Biochemist: The target is an L,D-transpeptidase from Actinomycetes.

Target sequence: MTQAELARCPAESVACVDLAAHTAWLQRDGEVLTGPVEMLPGADTFKRPPGPDSSATPTGSFHVLRKDKDGYSTEFHEPMNHAVYFAPGGIAFHEGSLTTSSNGCIHLSAADATTFFDTLRIGDGVTVF

Starting minibinder: QNSEEDEEKAIQELIAIYEFVKKGIMSMEEFEIQGEEILKAYPSEKARKLYEKLKKELEKLLQ

Predicted starting complex, target first:
Amino acid sequence: MTQAELARCPAESVACVDLAAHTAWLQRDGEVLTGPVEMLPGADTFKRPPGPDSSATPTGSFHVLRKDKDGYSTEFHEPMNHAVYFAPGGIAFHEGSLTTSSNGCIHLSAADATTFFDTLRIGDGVTVF
Amino acid sequence: QNSEEDEEKAIQELIAIYEFVKKGIMSMEEFEIQGEEILKAYPSEKARKLYEKLKKELEKLLQ
Repeated sequence: MTQAELARCPAESVACVDLAAHTAWLQRDGEVLTGPVEMLPGADTFKRPPGPDSSATPTGSFHVLRKDKDGYSTEFHEPMNHAVYFAPGGIAFHEGSLTTSSNGCIHLSAADATTFFDTLRIGDGVTVF
Repeated sequence: QNSEEDEEKAIQELIAIYEFVKKGIMSMEEFEIQGEEILKAYPSEKARKLYEKLKKELEKLLQ
């Protein structure tokens, strides 16, 4: 991970997502604690501009809104284990395929989703760029 | 069916951002932006009423 990439995530954010690199990491006061790890964002992430029903993962500054260890998507009939929701519309980090795109959520491996779930707390900053 | 789940999600997320403003980690401007985005994502008359009540409470607290 480059210094330029690190600088794009503010020190006050706890989770950072680099959409172009397909990586995410956890930090405390700007110091990397975990990662970078592989992630897969929503299917429409690099299409411009996303429409109102887009599967794009949103960019910006967010805060963890809610967590659900045994989450489930009724819309897509699939588990969302170790879900950490950070953007309106059900956008979360969760355990999922790293080869089949999501509908806007950030897929992590089972191990990494567990680490993110155990580390992130409600109110923690999340930056997606 | 999905409207009840949507209502619960909207309520939970609205309460979260309300607390963020009270704790000083979210501005009132951010609250209004995210509150409207939550209600767009999870439409519910009950959640909208809660949002307007919480907004009014925050306006009083921040006077």

Structural biologist: Every structure and outcome here is a computational prediction, and none comes from an assay.

Biochemist: Would you expect K9N to loosen the binder's hold on the target?

Structural biologist: No, the predicted hold tightens. K9, on the binder's first helix, puts a positive charge beside the target's R66. Asparagine keeps that contact and adds a hydrogen bond to the arginine. Trading repulsion for a neutral polar partner probably explains the gain. This design becomes the parent, the one that further edits build on.

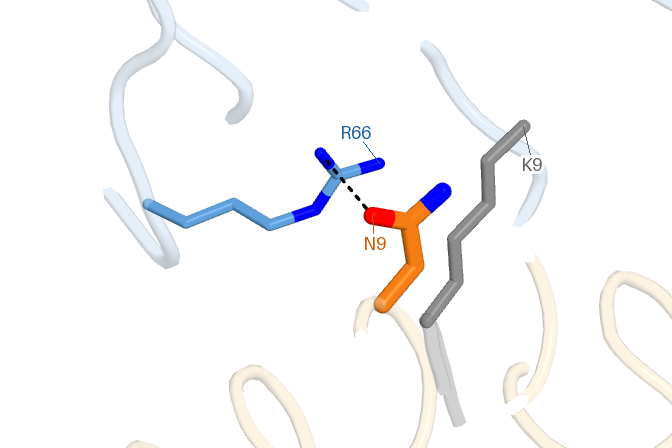
K9N beside target R66, with the old side chain gray, the new one orange and target residues blue. In every panel, a dashed line is a polar contact in that particular model; the text follows the consensus of the predictions, so the two can differ.

Biochemist: Tell me whether D6T leaves modelled binding better or worse than the parent's.

Structural biologist: Neither; it looks about equal. Position 6 is also on the first helix, but neither aspartate nor threonine keeps a consistent contact with the target. The parent retains D6.

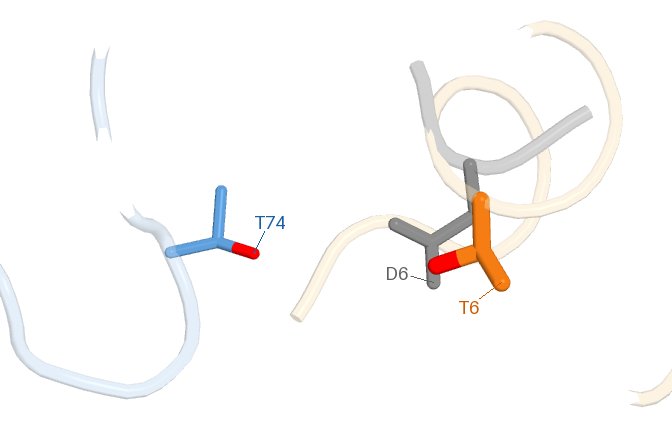
D6T, shown with target T74.

Biochemist: What does F20M do to the predicted affinity?

Structural biologist: It raises it greatly. F20, farther along the first helix, lies against target H63, I122 and G123. Methionine keeps H63 and G123 but gives up I122. The binder also loses Q12's packing against target R66 and a hydrogen bond from its I25 backbone to target H63. Those losses don't explain a gain, though a flexible side chain may fit this strand surface better than a rigid ring. M20 is carried forward.

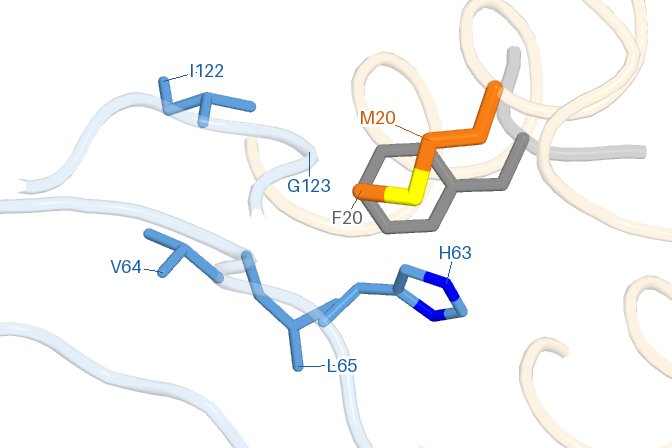
F20M among target H63, V64, L65, I122 and G123.

Biochemist: Should I prioritize M20G when choosing which binders to make?

Structural biologist: No, predicted binding falls sharply. Glycine has no side chain to reach target H63 and G123, so methionine's contacts disappear. It also tends to destabilize helices, which may add to the cost. M20 stays.

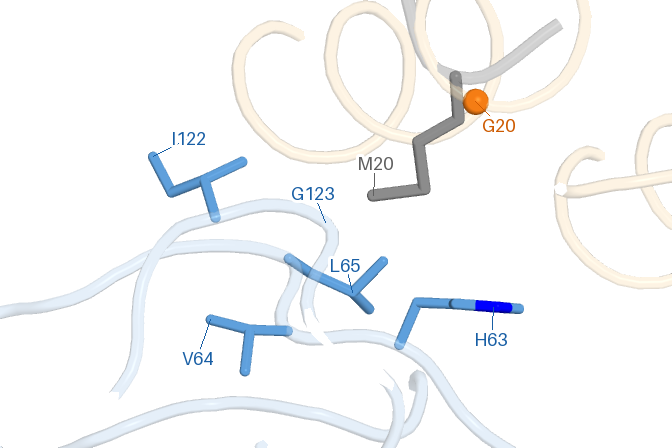
M20G with target H63, V64, L65, I122 and G123.

Biochemist: I'd welcome your opinion on whether E13Q, I25L, E37L and A41V together push affinity up or down.

Structural biologist: Far down, by prediction, and the variant cannot be placed reliably on the target. In the parent, E13 lies against target L65 and forms a salt bridge with R66. The binder's loop residue I25 meets target H63, while on its second helix E37 contacts target P88 and A41 grazes P88 and G89. Glutamine cannot supply the salt bridge's negative charge, but any of the four edits could be responsible. None is kept.

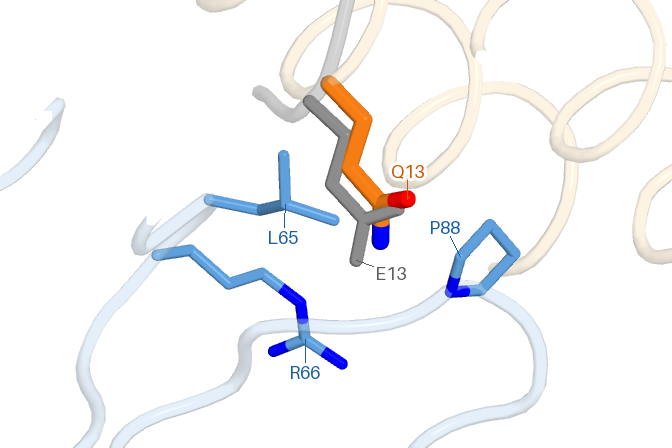
E13Q with target L65, R66 and P88.

Biochemist: Would you expect E45K to weaken the hold?

Structural biologist: No, the computed hold is essentially unchanged. Position 45, on the binder's third helix, has no lasting target contact with either side chain, which is presumably why reversing its charge matters so little. The parent stands.

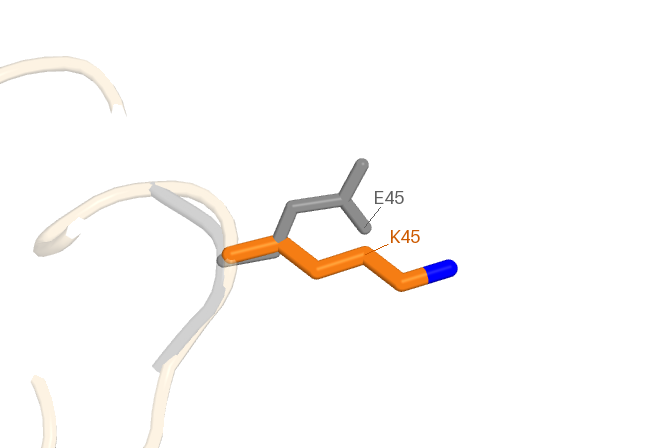
E45K, with no target residue close enough to draw.

Biochemist: Does E30R leave the binder better or worse off than the parent?

Structural biologist: Much worse, in predicted binding. E30, on the second helix, only brushes target H63. With arginine the binder docks differently: R30 contacts target D53, forms a salt bridge with E75 and hydrogen-bonds to the backbone of G89. These look attractive individually, but they belong to another arrangement and apparently fail to make up for leaving the original one. E30 stays.

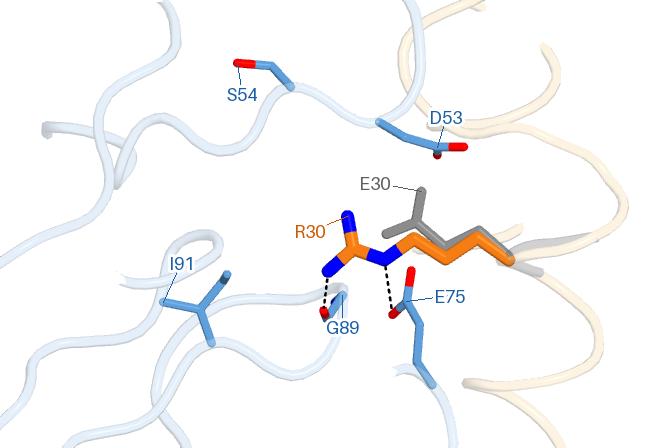
E30R with target D53, S54, E75, G89 and I91, the parent laid onto the variant's pose.

Biochemist: What does M20S do to affinity?

Structural biologist: It lowers the predicted affinity greatly, leaving the binder's placement uncertain. Serine is short and polar, and probably cannot cover target H63 and G123 as methionine does. Together with the glycine result, that suggests the site needs some nonpolar bulk. The parent keeps M20.

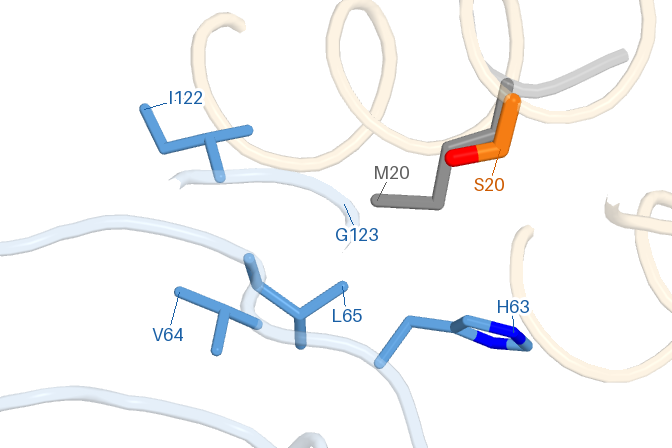
M20S with target H63, V64, L65, I122 and G123.

Biochemist: Should I prioritize the combination of E5L, N9S, E13K and A16M?

Structural biologist: No, expected binding drops steeply, and no dependable docking emerges. All four sit on the first helix. In the parent, E5 skims target Y72 and T74, N9 and E13 engage target R66, and A16 rests against target L65. Lysine at 13 would replace a salt bridge with repulsion, serine might fall short of R66, and methionine might crowd L65. This trial cannot separate those possibilities, and the set is dropped.

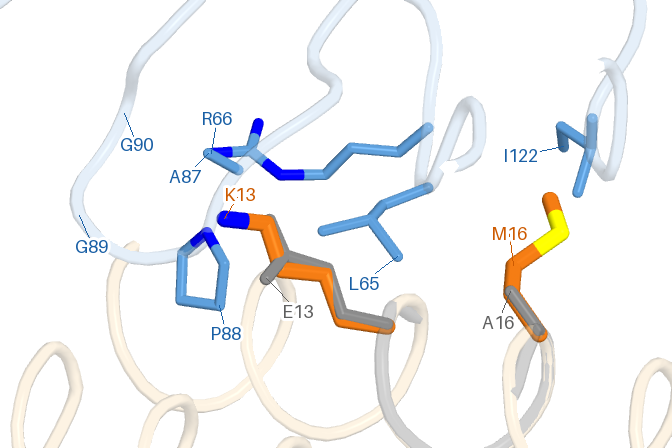
E13K and A16M with target L65, R66, A87, P88, G89, G90 and I122, the variant laid onto the parent's pose.

Biochemist: In your opinion, do E5D, Q34I, E37A and Y42N together move affinity up or down?

Structural biologist: Up, according to the prediction. D5 loses the glutamate's faint contact with target Y72 and T74. On the second helix, I34 grazes target P88 as glutamine did, and A37 keeps the contact with P88. The loop residue Y42 hydrogen-bonds to target R66 and the G90 backbone and lies against G89; asparagine gives all of that up. The binder's A16 also eases away from target L65.

The contacts don't account for the improvement. Less polar side chains may suit the proline ring, but no single edit can take the credit. All four enter the parent.

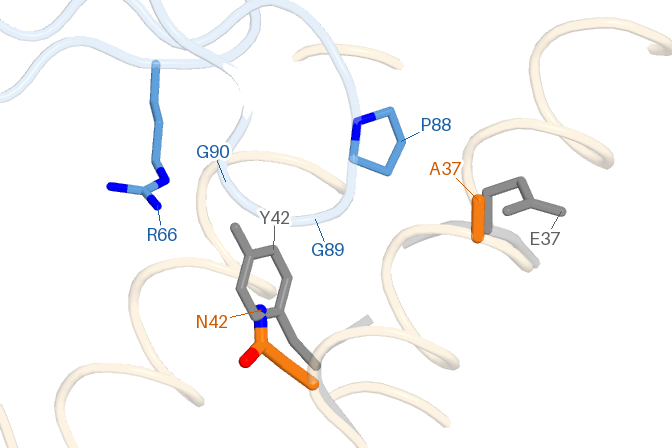
Y42N and E37A with target R66, P88, G89 and G90.

Biochemist: Would you expect M20L to loosen the hold?

Structural biologist: Yes, it loosens in the model. Leucine reaches target H63 and G123 just as methionine does, and the binder even gains contacts, from A16 to target L65 and from I34 to target P88. That leaves the decline unexplained, although branched leucine may fit less comfortably than an unbranched chain. M20 remains.

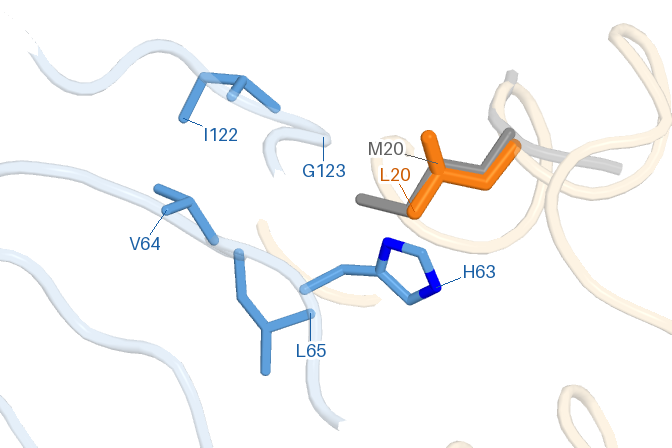
M20L with target H63, V64, L65, I122 and G123.

Biochemist: Tell me how predicted binding compares with the parent's once N9E, Q12Y, E13V and A16V are in place.

Structural biologist: It is far worse, as computed, and the binder sits differently. In the parent, N9 and E13 contact target R66, while Q12 and A16 lie at the fringe of target L65. In the variant, E9 does not pair with R66 and only skims target I122 and G123. Y12 hydrogen-bonds to target H63, V13 meets target L65 and I122, and V16 has no stable contact. Losing the E13 salt bridge may let the helix shift, but that edit isn't isolated. The parent is unchanged.

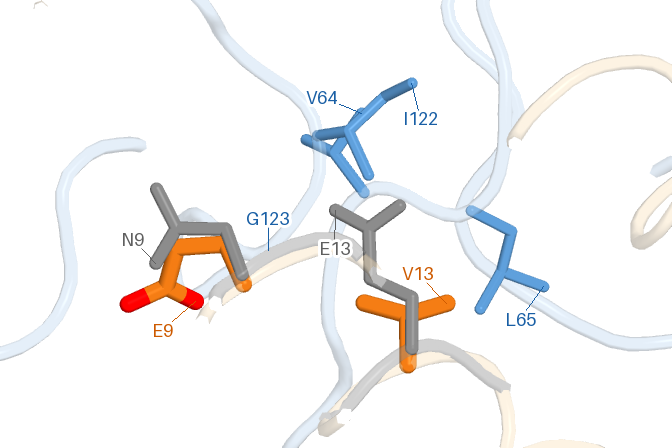
E13V and N9E with target V64, L65, I122 and G123, the parent laid onto the variant's pose.

Biochemist: What does E45K do to affinity in the current parent?

Structural biologist: Nothing meaningful; predicted affinity holds steady. As before, neither glutamate nor lysine at this third-helix position engages the target. E45 is retained.

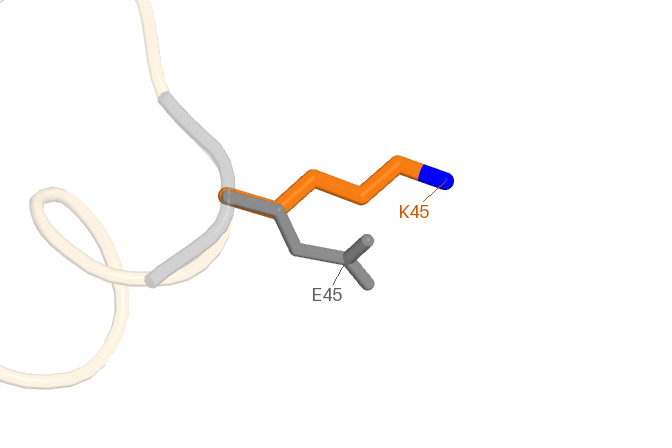
E45K, with no target residue within drawing range.

Biochemist: Should I give priority to N9E, A10S, A37E and I38A together?

Structural biologist: No, modelled binding falls a long way, and the complex has no trustworthy arrangement. In the parent, N9 contacts target R66, A10 makes no regular contact, and A37 and I38 both lie against target P88. Shortening I38 would remove nonpolar surface from the proline, a plausible cost. Glutamate at 37 is present in earlier parents, so it can be accommodated, at least there. The cause remains unresolved, and none of these edits is adopted.

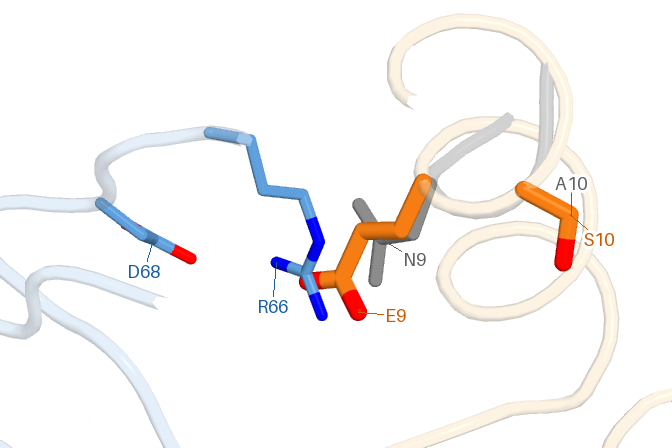
N9E and A10S with target R66 and D68, the variant laid onto the parent's pose.

Biochemist: What's your view on whether M26F pushes affinity up or down?

Structural biologist: Well down, in the prediction, with no reliable placement of the binder. M26, in the loop between the first two helices, rests against target H63. A rigid aromatic ring may crowd the histidine or disturb the loop, though the missing structure leaves that a guess. M26 stays.

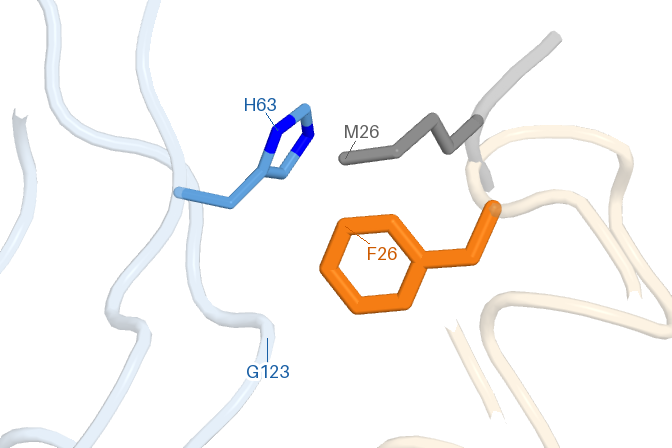
M26F with target H63 and G123.

Biochemist: Would you expect N9R, Q12E, M20F and I38L to loosen the hold?

Structural biologist: Yes, the predicted hold is much weaker. R9 contacts target R66 as asparagine does, but brings back a like charge. E12 lies against R66, which glutamine only brushes, and L38 keeps the contact with target P88. F20 adds target I122 to H63 and G123, while the binder's I25 gains a backbone hydrogen bond to H63 and a contact with G123. The positive charge at 9 and the ring at 20 reverse two earlier gains, so they are likely contributors, though their shares are unknown. The set is discarded.

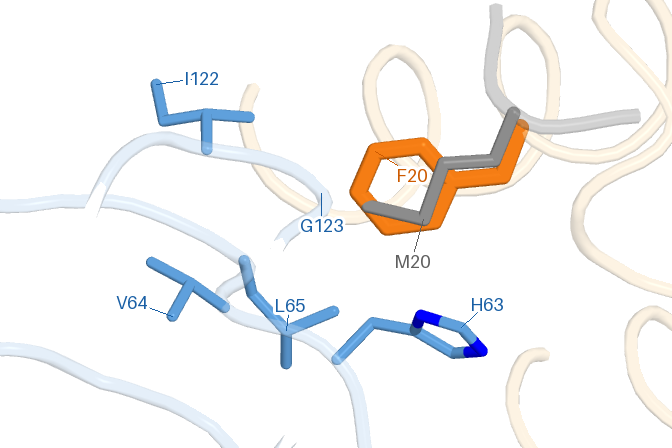
M20F with target H63, V64, L65, I122 and G123.

Biochemist: Which design comes out best overall?

Structural biologist: The one carrying K9N, F20M, E5D, Q34I, E37A and Y42N. It is predicted to bind far better than the starting design, with a confidently modelled interface.

Its sequence is: QNSEDDEENAIQELIAIYEMVKKGIMSMEEFEIIGEAILKANPSEKARKLYEKLKKELEKLLQ

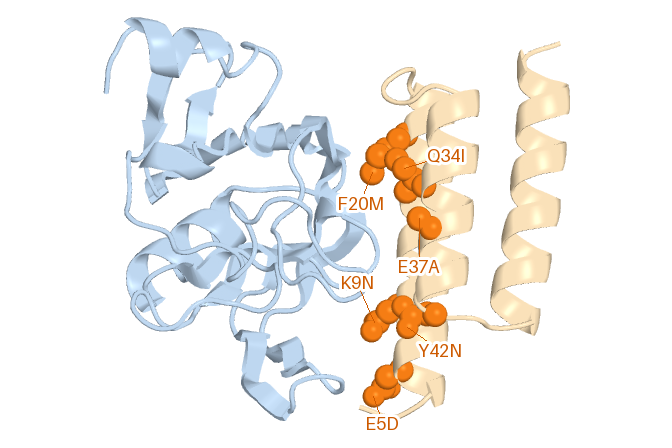
The whole final complex, with the target pale blue, the binder pale orange and side chains that differ from the start as orange spheres.

Biochemist: So what does this target want from a binder?

Structural biologist: The predictions favor engaging three patches. At target L65 and R66, they favor neutral asparagine at binder position 9 and a salt-bridging glutamate at 13. Every variant replacing E13 fares much worse, although each carries other edits too.

At target H63 and G123, they favor methionine at binder position 20 over phenylalanine, leucine, serine and glycine. Methionine at 26, also against H63, does much better than phenylalanine. At target P88, the best design offers nonpolar A37 and I38, though neither is tested alone.

The predictions argue against a positive charge facing target R66, aromatic rings at binder positions 20 and 26, very small residues at 20, and arginine at 30. The edits at 6 and 45 make little difference. Extra contacts alone are a poor guide here, since the favored edits often shed them and several disfavored ones add them.